# An antibody Fv against a DUF2835 domain

A surface that mixes arginines with aromatic and aliphatic side chains poses a chemical problem: a binder must compensate the charges it screens from water while fitting closely against the nonpolar groups. The target here, a DUF2835 domain-containing protein from Gammaproteobacteria, presented such a surface. All structures and outcomes were computational predictions, and none was measured in an assay.

Target sequence: MIFHFSLSIDYQTFLHHYHGQARQILVWSEEGKRLSLPAARFRTFLLHNGVNGRFRLEINAQNSIVSLQRC

Starting antibody Fv: VH: QVQLQESGPGLVEPSGTLSLTCAVSGGSLSNSYAWTWVRQTPGTGLEWIGEIGNGSGWLYNPSLKSRVTISVDKSKNQFSLKLSSVIAADTAAYYCARLNQDTETIDYWGQGTLVTVSS VL: DIQMTQSPSSLSASVGDRVSITCRASQNINNYLNWYQQKPGKAPKLLINAASTLQSGVPSRVSGSGSGTDFTLTISSLQSEDFATYYCQQHSGLHWTFGQGTKVEIK

The two are predicted to dock like this:
Amino acid sequence: MIFHFSLSIDYQTFLHHYHGQARQILVWSEEGKRLSLPAARFRTFLLHNGVNGRFRLEINAQNSIVSLQRC
Amino acid sequence: QVQLQESGPGLVEPSGTLSLTCAVSGGSLSNSYAWTWVRQTPGTGLEWIGEIGNGSGWLYNPSLKSRVTISVDKSKNQFSLKLSSVIAADTAAYYCARLNQDTETIDYWGQGTLVTVSS
Amino acid sequence: DIQMTQSPSSLSASVGDRVSITCRASQNINNYLNWYQQKPGKAPKLLINAASTLQSGVPSRVSGSGSGTDFTLTISSLQSEDFATYYCQQHSGLHWTFGQGTKVEIK
């Protein structure tokens, strides 16, 4: 399964998700799915202005993340 | 099973650049994991240097940030560390490792390689 | 950054002893704490993630507990293969930090 979504999260908002109890970021995909993704998967996309861009997500039949890429 | 092996010069001159390569076998560099460097001295213990993700994103220890570069060569299934402007305090055992982003753990480690900054 | 302080720095024990190692964080880290074992000349080995979840292949005599700022690694009946240095590591912050280590030595 392939999903696409966009994020525009400033640095402090990302830290809030990252330090939260659930440690999740909720997104709506362009395909109409609501996805809850681990904030830790976005650590290496974090810049001074936060986590921004369009992402391509691939998951397997067990809903495990196969890949997450900025596209 | 995934295996990691460090390589590179064991001796670096002060103010030079420490340069190490980690070869990954038994698995591919993928977007499911990040790839990290950790160093260790007998006196100061373990220090996380930074990590790189498959999407060209990276995150570095702020105490080293201006001197650190971590990069990936997918064609060779390798990632690397460069540490510029080295000083005696950079003498350490350097480990490459796999970071599991789902469990937030460092689950596979290389053997480590000692790098000495000579006077 | 978040400082991790281990106690004791070293201990001497005999096979069969129950040993406990503590780790204190400078601020609340919830359960975002890992434990590693390192033997001389070897890389660290992951034992526990999320304060208490044992990794595959880790014997059940090893356990972890705690949350917030105070954490404990316990070995209920020490075996010869358990003589090593143990490190805690927090992953609550963006920048990961390790405790200074606890060396477990044979008495």

The prefixes H: and L: mark the binder's heavy and light chains, each numbered sequentially; unprefixed residues belong to the target. Each variant was made from, and compared with, the best design so far.

## 1. H:Gly53 and L:Asn30

The first variant changed H:glycine 53 to tryptophan in CDR-H2 and L:asparagine 30 to aspartate in CDR-L1. The old residues grazed Thr44 and Gln21, respectively. Predicted recognition deteriorated sharply, and the variant was discarded. No reliable pose emerged; perhaps the indole could not fit where glycine had been.

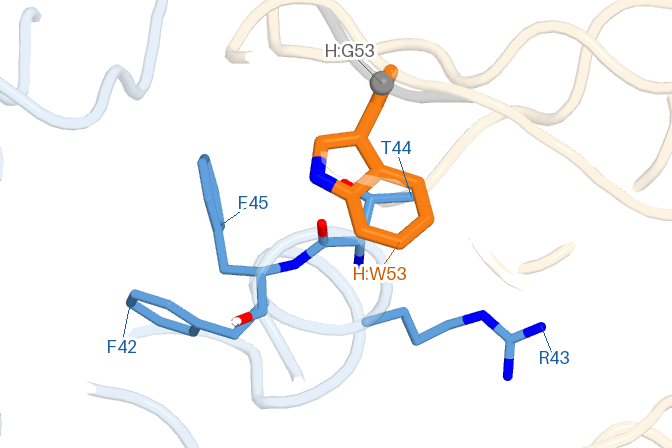
H:glycine 53 to tryptophan near Arg43 and Thr44, overlaid on the earlier pose, with the old residue gray, the new orange and the target blue. Only one of the repeated predictions is pictured each time, with dashes for its possible hydrogen bonds; the description keeps to bonds found in a majority of the models.

## 2. H:Asn31 and L:Asn30

H:asparagine 31 to serine altered a CDR-H1 residue resting on Ser67 and Gln69, while L:asparagine 30 to glycine removed the side chain beside Gln21. Predicted binding came out about equal, so the starting design remained. H:Ser31 only brushed Val66, L:Gly30 made no lasting contact, and L:Tyr32 lost its hydrogen bond to the Gln21 backbone. Neither asparagine appeared essential.

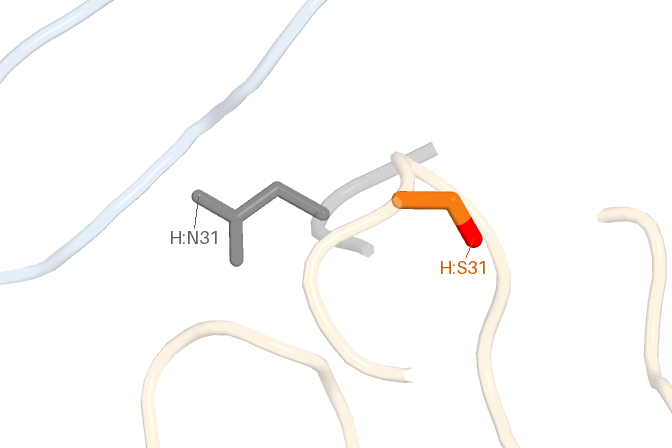
H:asparagine 31 to serine, with the old binder overlaid on the new pose and no target residue near enough to draw.

## 3. L:Asn30 and L:Leu94

L:asparagine 30 to glycine was next paired with L:leucine 94 to valine in CDR-L3. The leucine lay against Leu15, Tyr18 and Leu46, its backbone hydrogen-bonded to Arg43. Modelled binding was essentially unaffected, and neither substitution was kept. Valine preserved these contacts and added Phe14, suggesting that this hydrophobic patch accepted either aliphatic side chain.

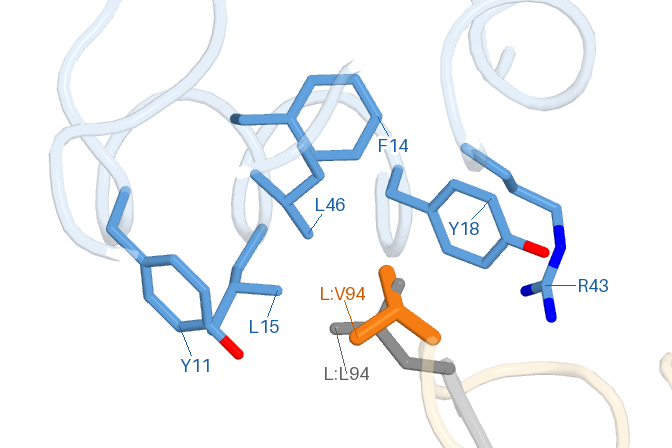
L:leucine 94 to valine among Phe14, Leu15, Tyr18 and Leu46.

## 4. H:Asn31 and H:Gln101

H:asparagine 31 to tyrosine, beside Ser67 and Gln69, accompanied H:glutamine 101 to phenylalanine, against Arg41 in CDR-H3. The pair probably left the binder holding less tightly and was rejected. H:Tyr31 gained a hydrogen bond to Gln69, and H:Phe101 touched Ala40 as well as Arg41, so the contacts did not explain the decline.

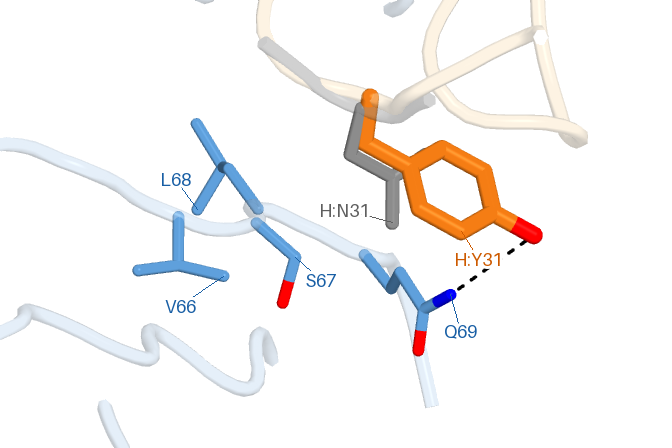
H:asparagine 31 to tyrosine beside Ser67 and Gln69.

## 5. H:Gln101, L:Asn30 and L:Ser92

The substitutions were H:glutamine 101 to leucine, L:asparagine 30 to tyrosine and L:serine 92 to lysine. The glutamine met Arg41, the asparagine grazed Gln21, and the CDR-L3 serine skimmed Tyr18, His19 and Arg23. The better predicted binder was the variant, which became the best design so far.

H:Leu101 lay against both Arg41 and Arg43, and L:Tyr30 against Gln21. L:Lys92 rested on His19, with a backbone hydrogen bond to Arg23, and H:Asn31 bonded to the Leu68 backbone. Closer packing plausibly helped, since even arginine offers a nonpolar stem, but no substitution could be credited alone.

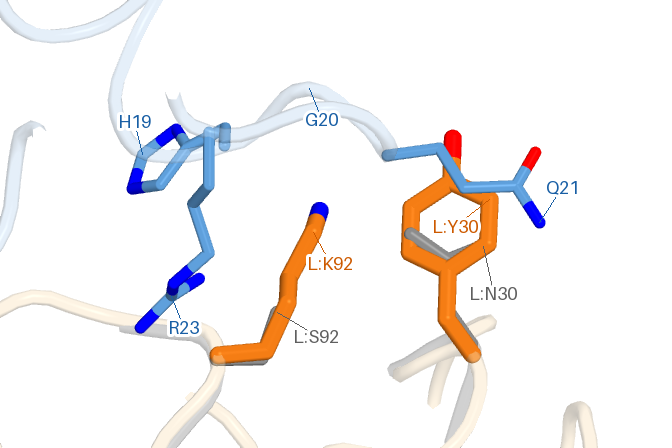
L:serine 92 to lysine and L:asparagine 30 to tyrosine near His19, Gln21 and Arg23.

## 6. H:Leu101, L:Leu54 and L:Lys92

H:leucine 101 to glutamine and L:lysine 92 to aspartate altered the contacts with Arg41 and Arg43 and with His19 and Arg23, respectively. L:leucine 54 to arginine changed a CDR-L2 residue with no persistent contact. Predicted recognition fell steeply, and all were dropped. L:Asp92 formed a salt bridge with Arg23 and a hydrogen bond to His19, but H:Gln101 did not reach Arg43, and L:Arg54 remained unengaged. The new ion pair may not have repaid its desolvation and the lost packing.

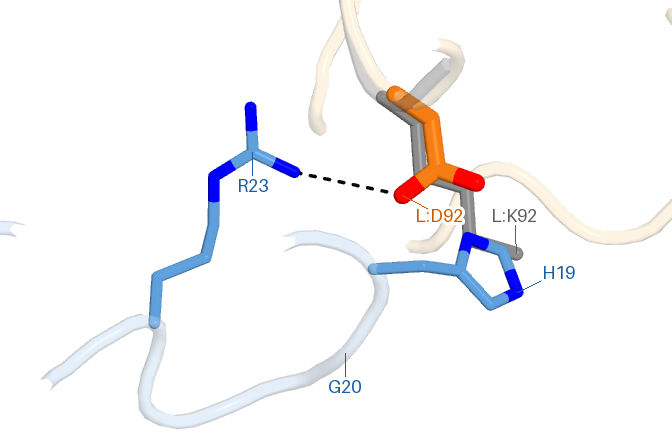
L:lysine 92 to aspartate beside His19 and Arg23.

## 7. H:Glu104 and L:Lys92

H:glutamate 104 to methionine replaced a CDR-H3 residue that paired with Arg23, hydrogen-bonded to Tyr18 and touched Ala40. L:lysine 92 to tyrosine accompanied it, beside His19. Computed binding came out far weaker, and the variant was set aside. H:Met104 met Ala40 and Arg43, and L:Tyr92 hydrogen-bonded to His19, but Arg23 had lost its counter-charge, a likely cost.

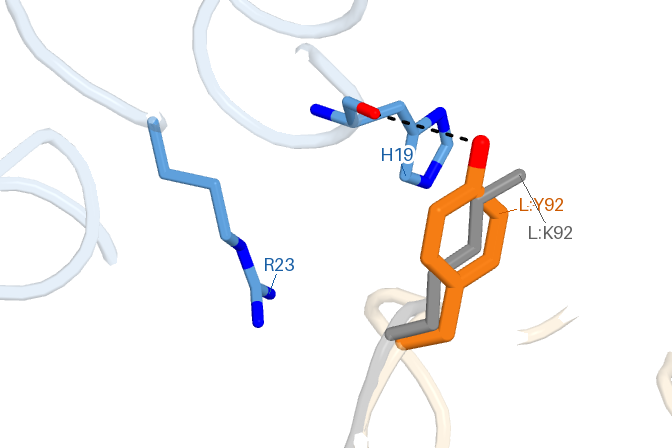
L:lysine 92 to tyrosine beside His19 and Arg23.

## 8. H:Gly57, H:Glu104 and L:Leu94

H:glycine 57 to histidine, at a CDR-H2 backbone hydrogen bond with Thr44, joined H:glutamate 104 to tryptophan, at the Arg23 salt bridge, and L:leucine 94 to serine, on the hydrophobic patch. Predicted binding was much worse, and none was retained. Without a dependable pose, added bulk, lost charge and lost nonpolar surface all remained possible causes.

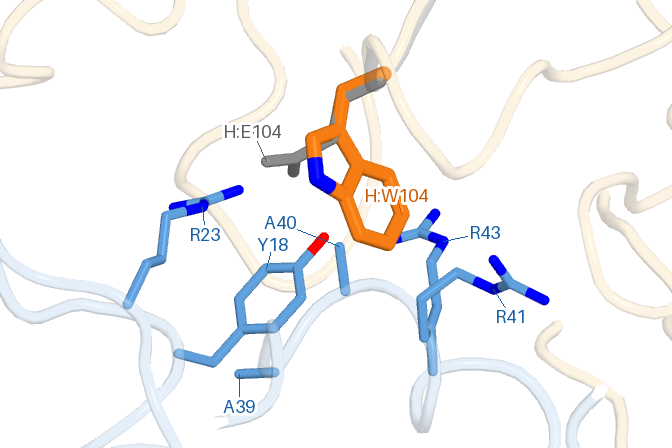
H:glutamate 104 to tryptophan, overlaid on the earlier pose near Tyr18, Arg23 and Ala40.

## 9. L:Gly93 and L:Trp96

Within CDR-L3, L:glycine 93 to asparagine was combined with L:tryptophan 96 to aspartate. The glycine skirted Tyr18, His19 and Arg43; the tryptophan leaned on Arg43. The variant was expected to bind far less tightly and was abandoned. L:Asn93 merely grazed Tyr18, and L:Asp96 found no partner, while L:Leu94 lost Leu46 and its backbone bond to Arg43. An unpaired charge or the loss of glycine's flexibility may have disturbed the loop.

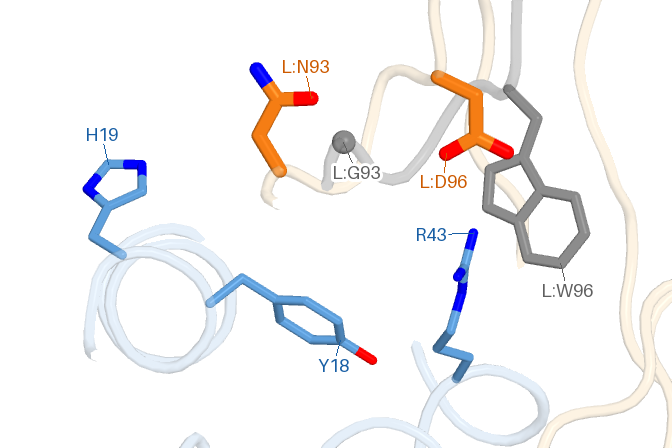
L:glycine 93 to asparagine and L:tryptophan 96 to aspartate near Tyr18, His19 and Arg43.

## 10. H:Asn31, H:Gly57 and L:Tyr30

This variant changed H:asparagine 31 to tyrosine, H:glycine 57 to phenylalanine and L:tyrosine 30 to phenylalanine. The first two had bonded to the backbones of Leu68 and Thr44, and the third rested on Gln21. The better predicted binder remained the best design so far. H:Tyr31 met Gln69, H:Phe57 covered Thr44, Phe45 and Leu47, and L:Phe30 kept Gln21. The added packing apparently did not offset the loss of both hydrogen bonds.

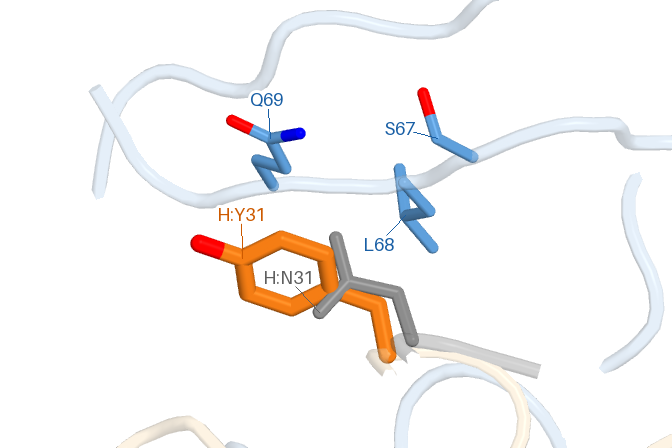
H:asparagine 31 to tyrosine beside Ser67, Leu68 and Gln69.

## 11. H:Ser32 and H:Ser56

H:serine 32 to asparagine in CDR-H1 came with H:serine 56 to threonine in CDR-H2. The former serine lightly touched Arg41, Ile65 and Val66, the latter Thr44 and Arg70. Predicted recognition improved, and both were carried forward. H:Asn32 packed against and hydrogen-bonded to Arg41, as H:Thr56 did with Arg70. Somewhat larger neutral side chains seemed to bring hydrogen-bond acceptors within reach of the arginines.

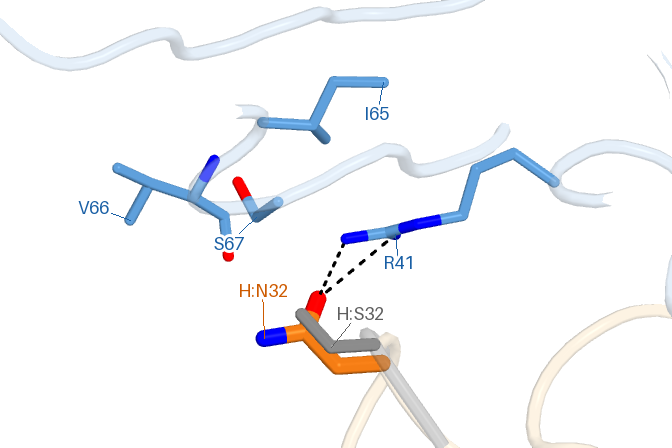
H:serine 32 to asparagine near Arg41 and Val66.

## 12. H:Asn31, H:Thr56 and L:Tyr30

H:asparagine 31 to glutamine, H:threonine 56 to aspartate and L:tyrosine 30 to histidine were made together. The asparagine now only brushed Arg41 and Ser67 through Gln69; the threonine bonded to Arg70, and the tyrosine lay on Gln21. Modelled binding came out much weaker, and the variant was rejected. H:Asp56 formed a salt bridge with Arg70, but H:Gln31 disengaged and L:His30 merely grazed Arg23. A possibly exposed ion pair seemed poor compensation for lost packing.

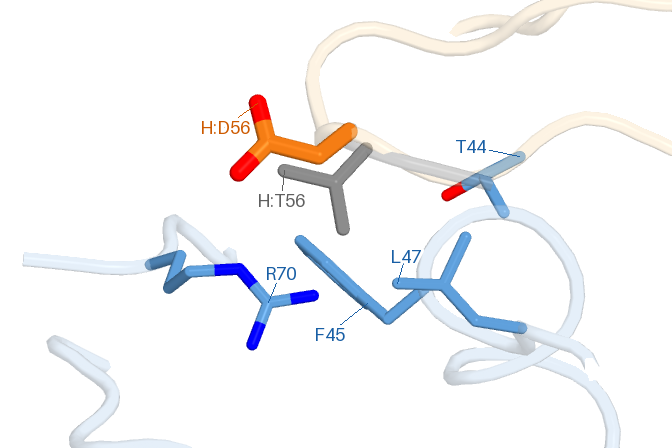
H:threonine 56 to aspartate near Thr44 and Arg70.

## 13. H:Leu101 and H:Glu104

H:leucine 101 to methionine replaced a residue then against Arg43 and Thr44, and H:glutamate 104 to aspartate shortened the partner of Arg23 and Ala40. Computed binding was far worse, and neither was kept. No credible pose was obtained, leaving the failure of these conservative substitutions unexplained.

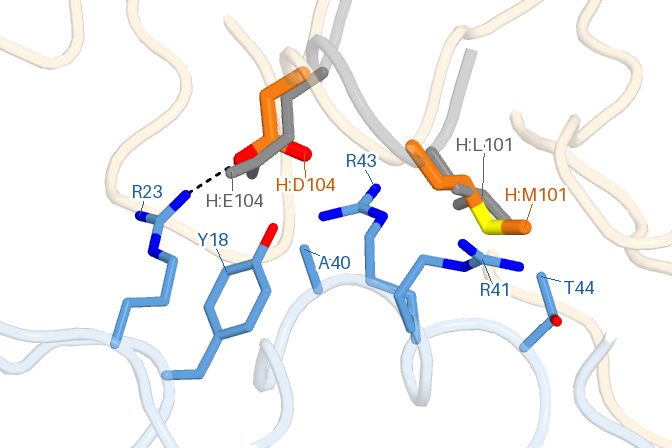
H:glutamate 104 to aspartate and H:leucine 101 to methionine near Arg23, Arg41 and Arg43.

## 14. H:Leu99 and H:Glu104

H:glutamate 104 to aspartate, opposite Arg23, was now paired with H:leucine 99 to lysine, in CDR-H3 at the edge of Arg43. The variant was predicted to bind much less tightly and was discarded. H:Asp104 kept the salt bridge but lost Ala40, H:Lys99 placed a positive charge beside Arg43, and H:Thr56 left Arg70. Repulsion and the acid's shorter reach could each have contributed.

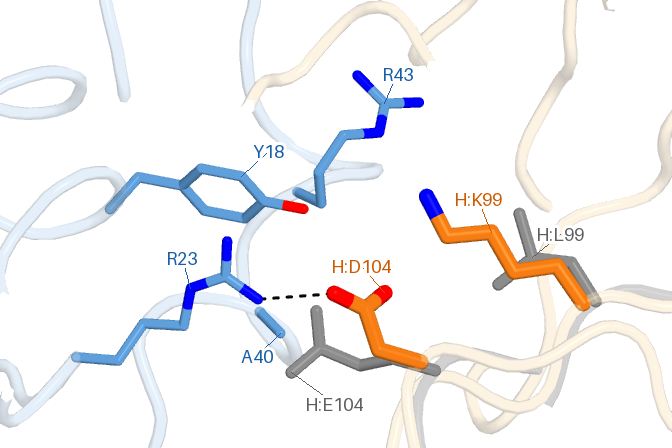
H:glutamate 104 to aspartate and H:leucine 99 to lysine near Arg23, Ala40 and Arg43.

## 15. H:Ile106 and L:Trp96

H:isoleucine 106 to leucine, at a CDR-H3 position without steady target contact, accompanied L:tryptophan 96 to leucine, against Arg43. Of the two designs, the variant was the stronger predicted binder and was adopted. H:Leu106 stayed clear of the target, and L:Leu96 only grazed Arg43. However, H:Trp58 in CDR-H2 settled onto Tyr11, Leu46 and His48, while H:Thr56 released Arg70 and H:Gly57 released Thr44. The benefit was probably indirect, through a shift in the fit.

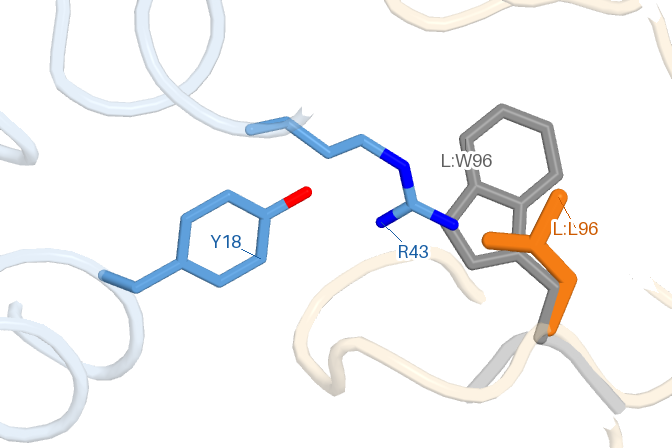
L:tryptophan 96 to leucine near Tyr18 and Arg43.

## 16. L:Tyr30 and L:Leu94

L:tyrosine 30 to arginine, at Gln21, was combined with L:leucine 94 to phenylalanine, on Leu15, Tyr18 and Leu46. Predicted recognition deteriorated, and both were dropped. L:Arg30 bonded to the Gln21 backbone, and L:Phe94 additionally reached Tyr11 and Phe14, but H:Trp58 lost Tyr11 and Leu46. The two rings may have competed for the same patch.

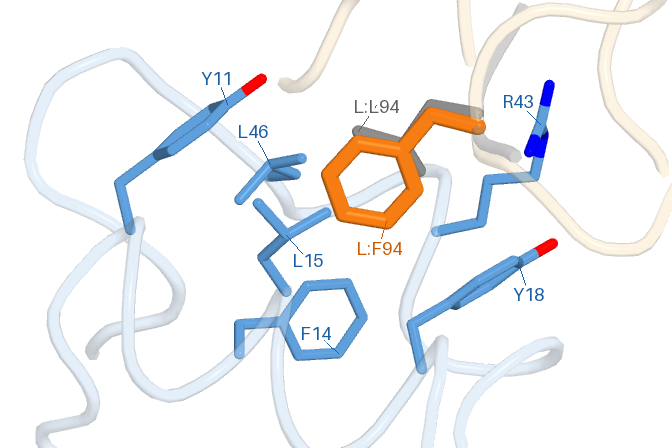
L:leucine 94 to phenylalanine among Tyr11, Phe14, Leu15, Tyr18 and Leu46.

## The final design

Variant 15 was the best overall, with a confidently modelled interface and far better predicted binding than the start. It carried H:Asn32, H:Thr56, H:Leu101, H:Leu106, L:Tyr30, L:Lys92 and L:Leu96.

Final sequence: VH: QVQLQESGPGLVEPSGTLSLTCAVSGGSLSNNYAWTWVRQTPGTGLEWIGEIGNGTGWLYNPSLKSRVTISVDKSKNQFSLKLSSVIAADTAAYYCARLNLDTETLDYWGQGTLVTVSS VL: DIQMTQSPSSLSASVGDRVSITCRASQNIYNYLNWYQQKPGKAPKLLINAASTLQSGVPSRVSGSGSGTDFTLTISSLQSEDFATYYCQQHKGLHLTFGQGTKVEIK

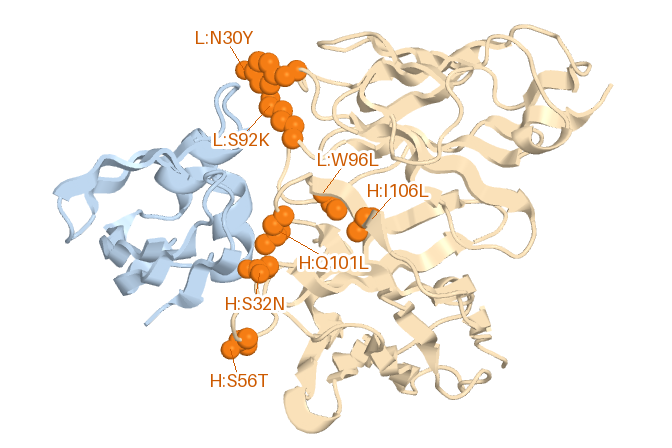
The final complex, with the target pale blue, the binder pale orange and the substituted side chains as orange spheres.

## What the target favored

The predictions favored an acidic partner for each central arginine: H:Glu104 for Arg23, H:Asp102 for Arg41 and H:Glu51 for Arg43. Only the first was varied, and every variant replacing it fared far worse, although always with other substitutions. Around these pairs, the preferred residues were neutral: leucines at H:59, H:99 and H:101 against Arg43, and asparagine at H:32 bonding to Arg41.

The patch formed by Tyr11, Leu15, Tyr18 and Leu46 suited an aliphatic residue at L:94 alongside H:Trp58. The stretch from His19 to Arg23 was held by L:Tyr30, L:Tyr32, L:Lys92 and the CDR-L3 backbone. Leucine at L:96 was compatible with the best predicted fit.

The predictions argued against bulk at H:Gly53 or H:Gly57, tyrosine at H:31, positive charge beside Arg43, and added aspartates at H:56, L:92 or L:96, though none was tested alone. Even a new salt bridge did not ensure better predicted binding when packing was lost elsewhere.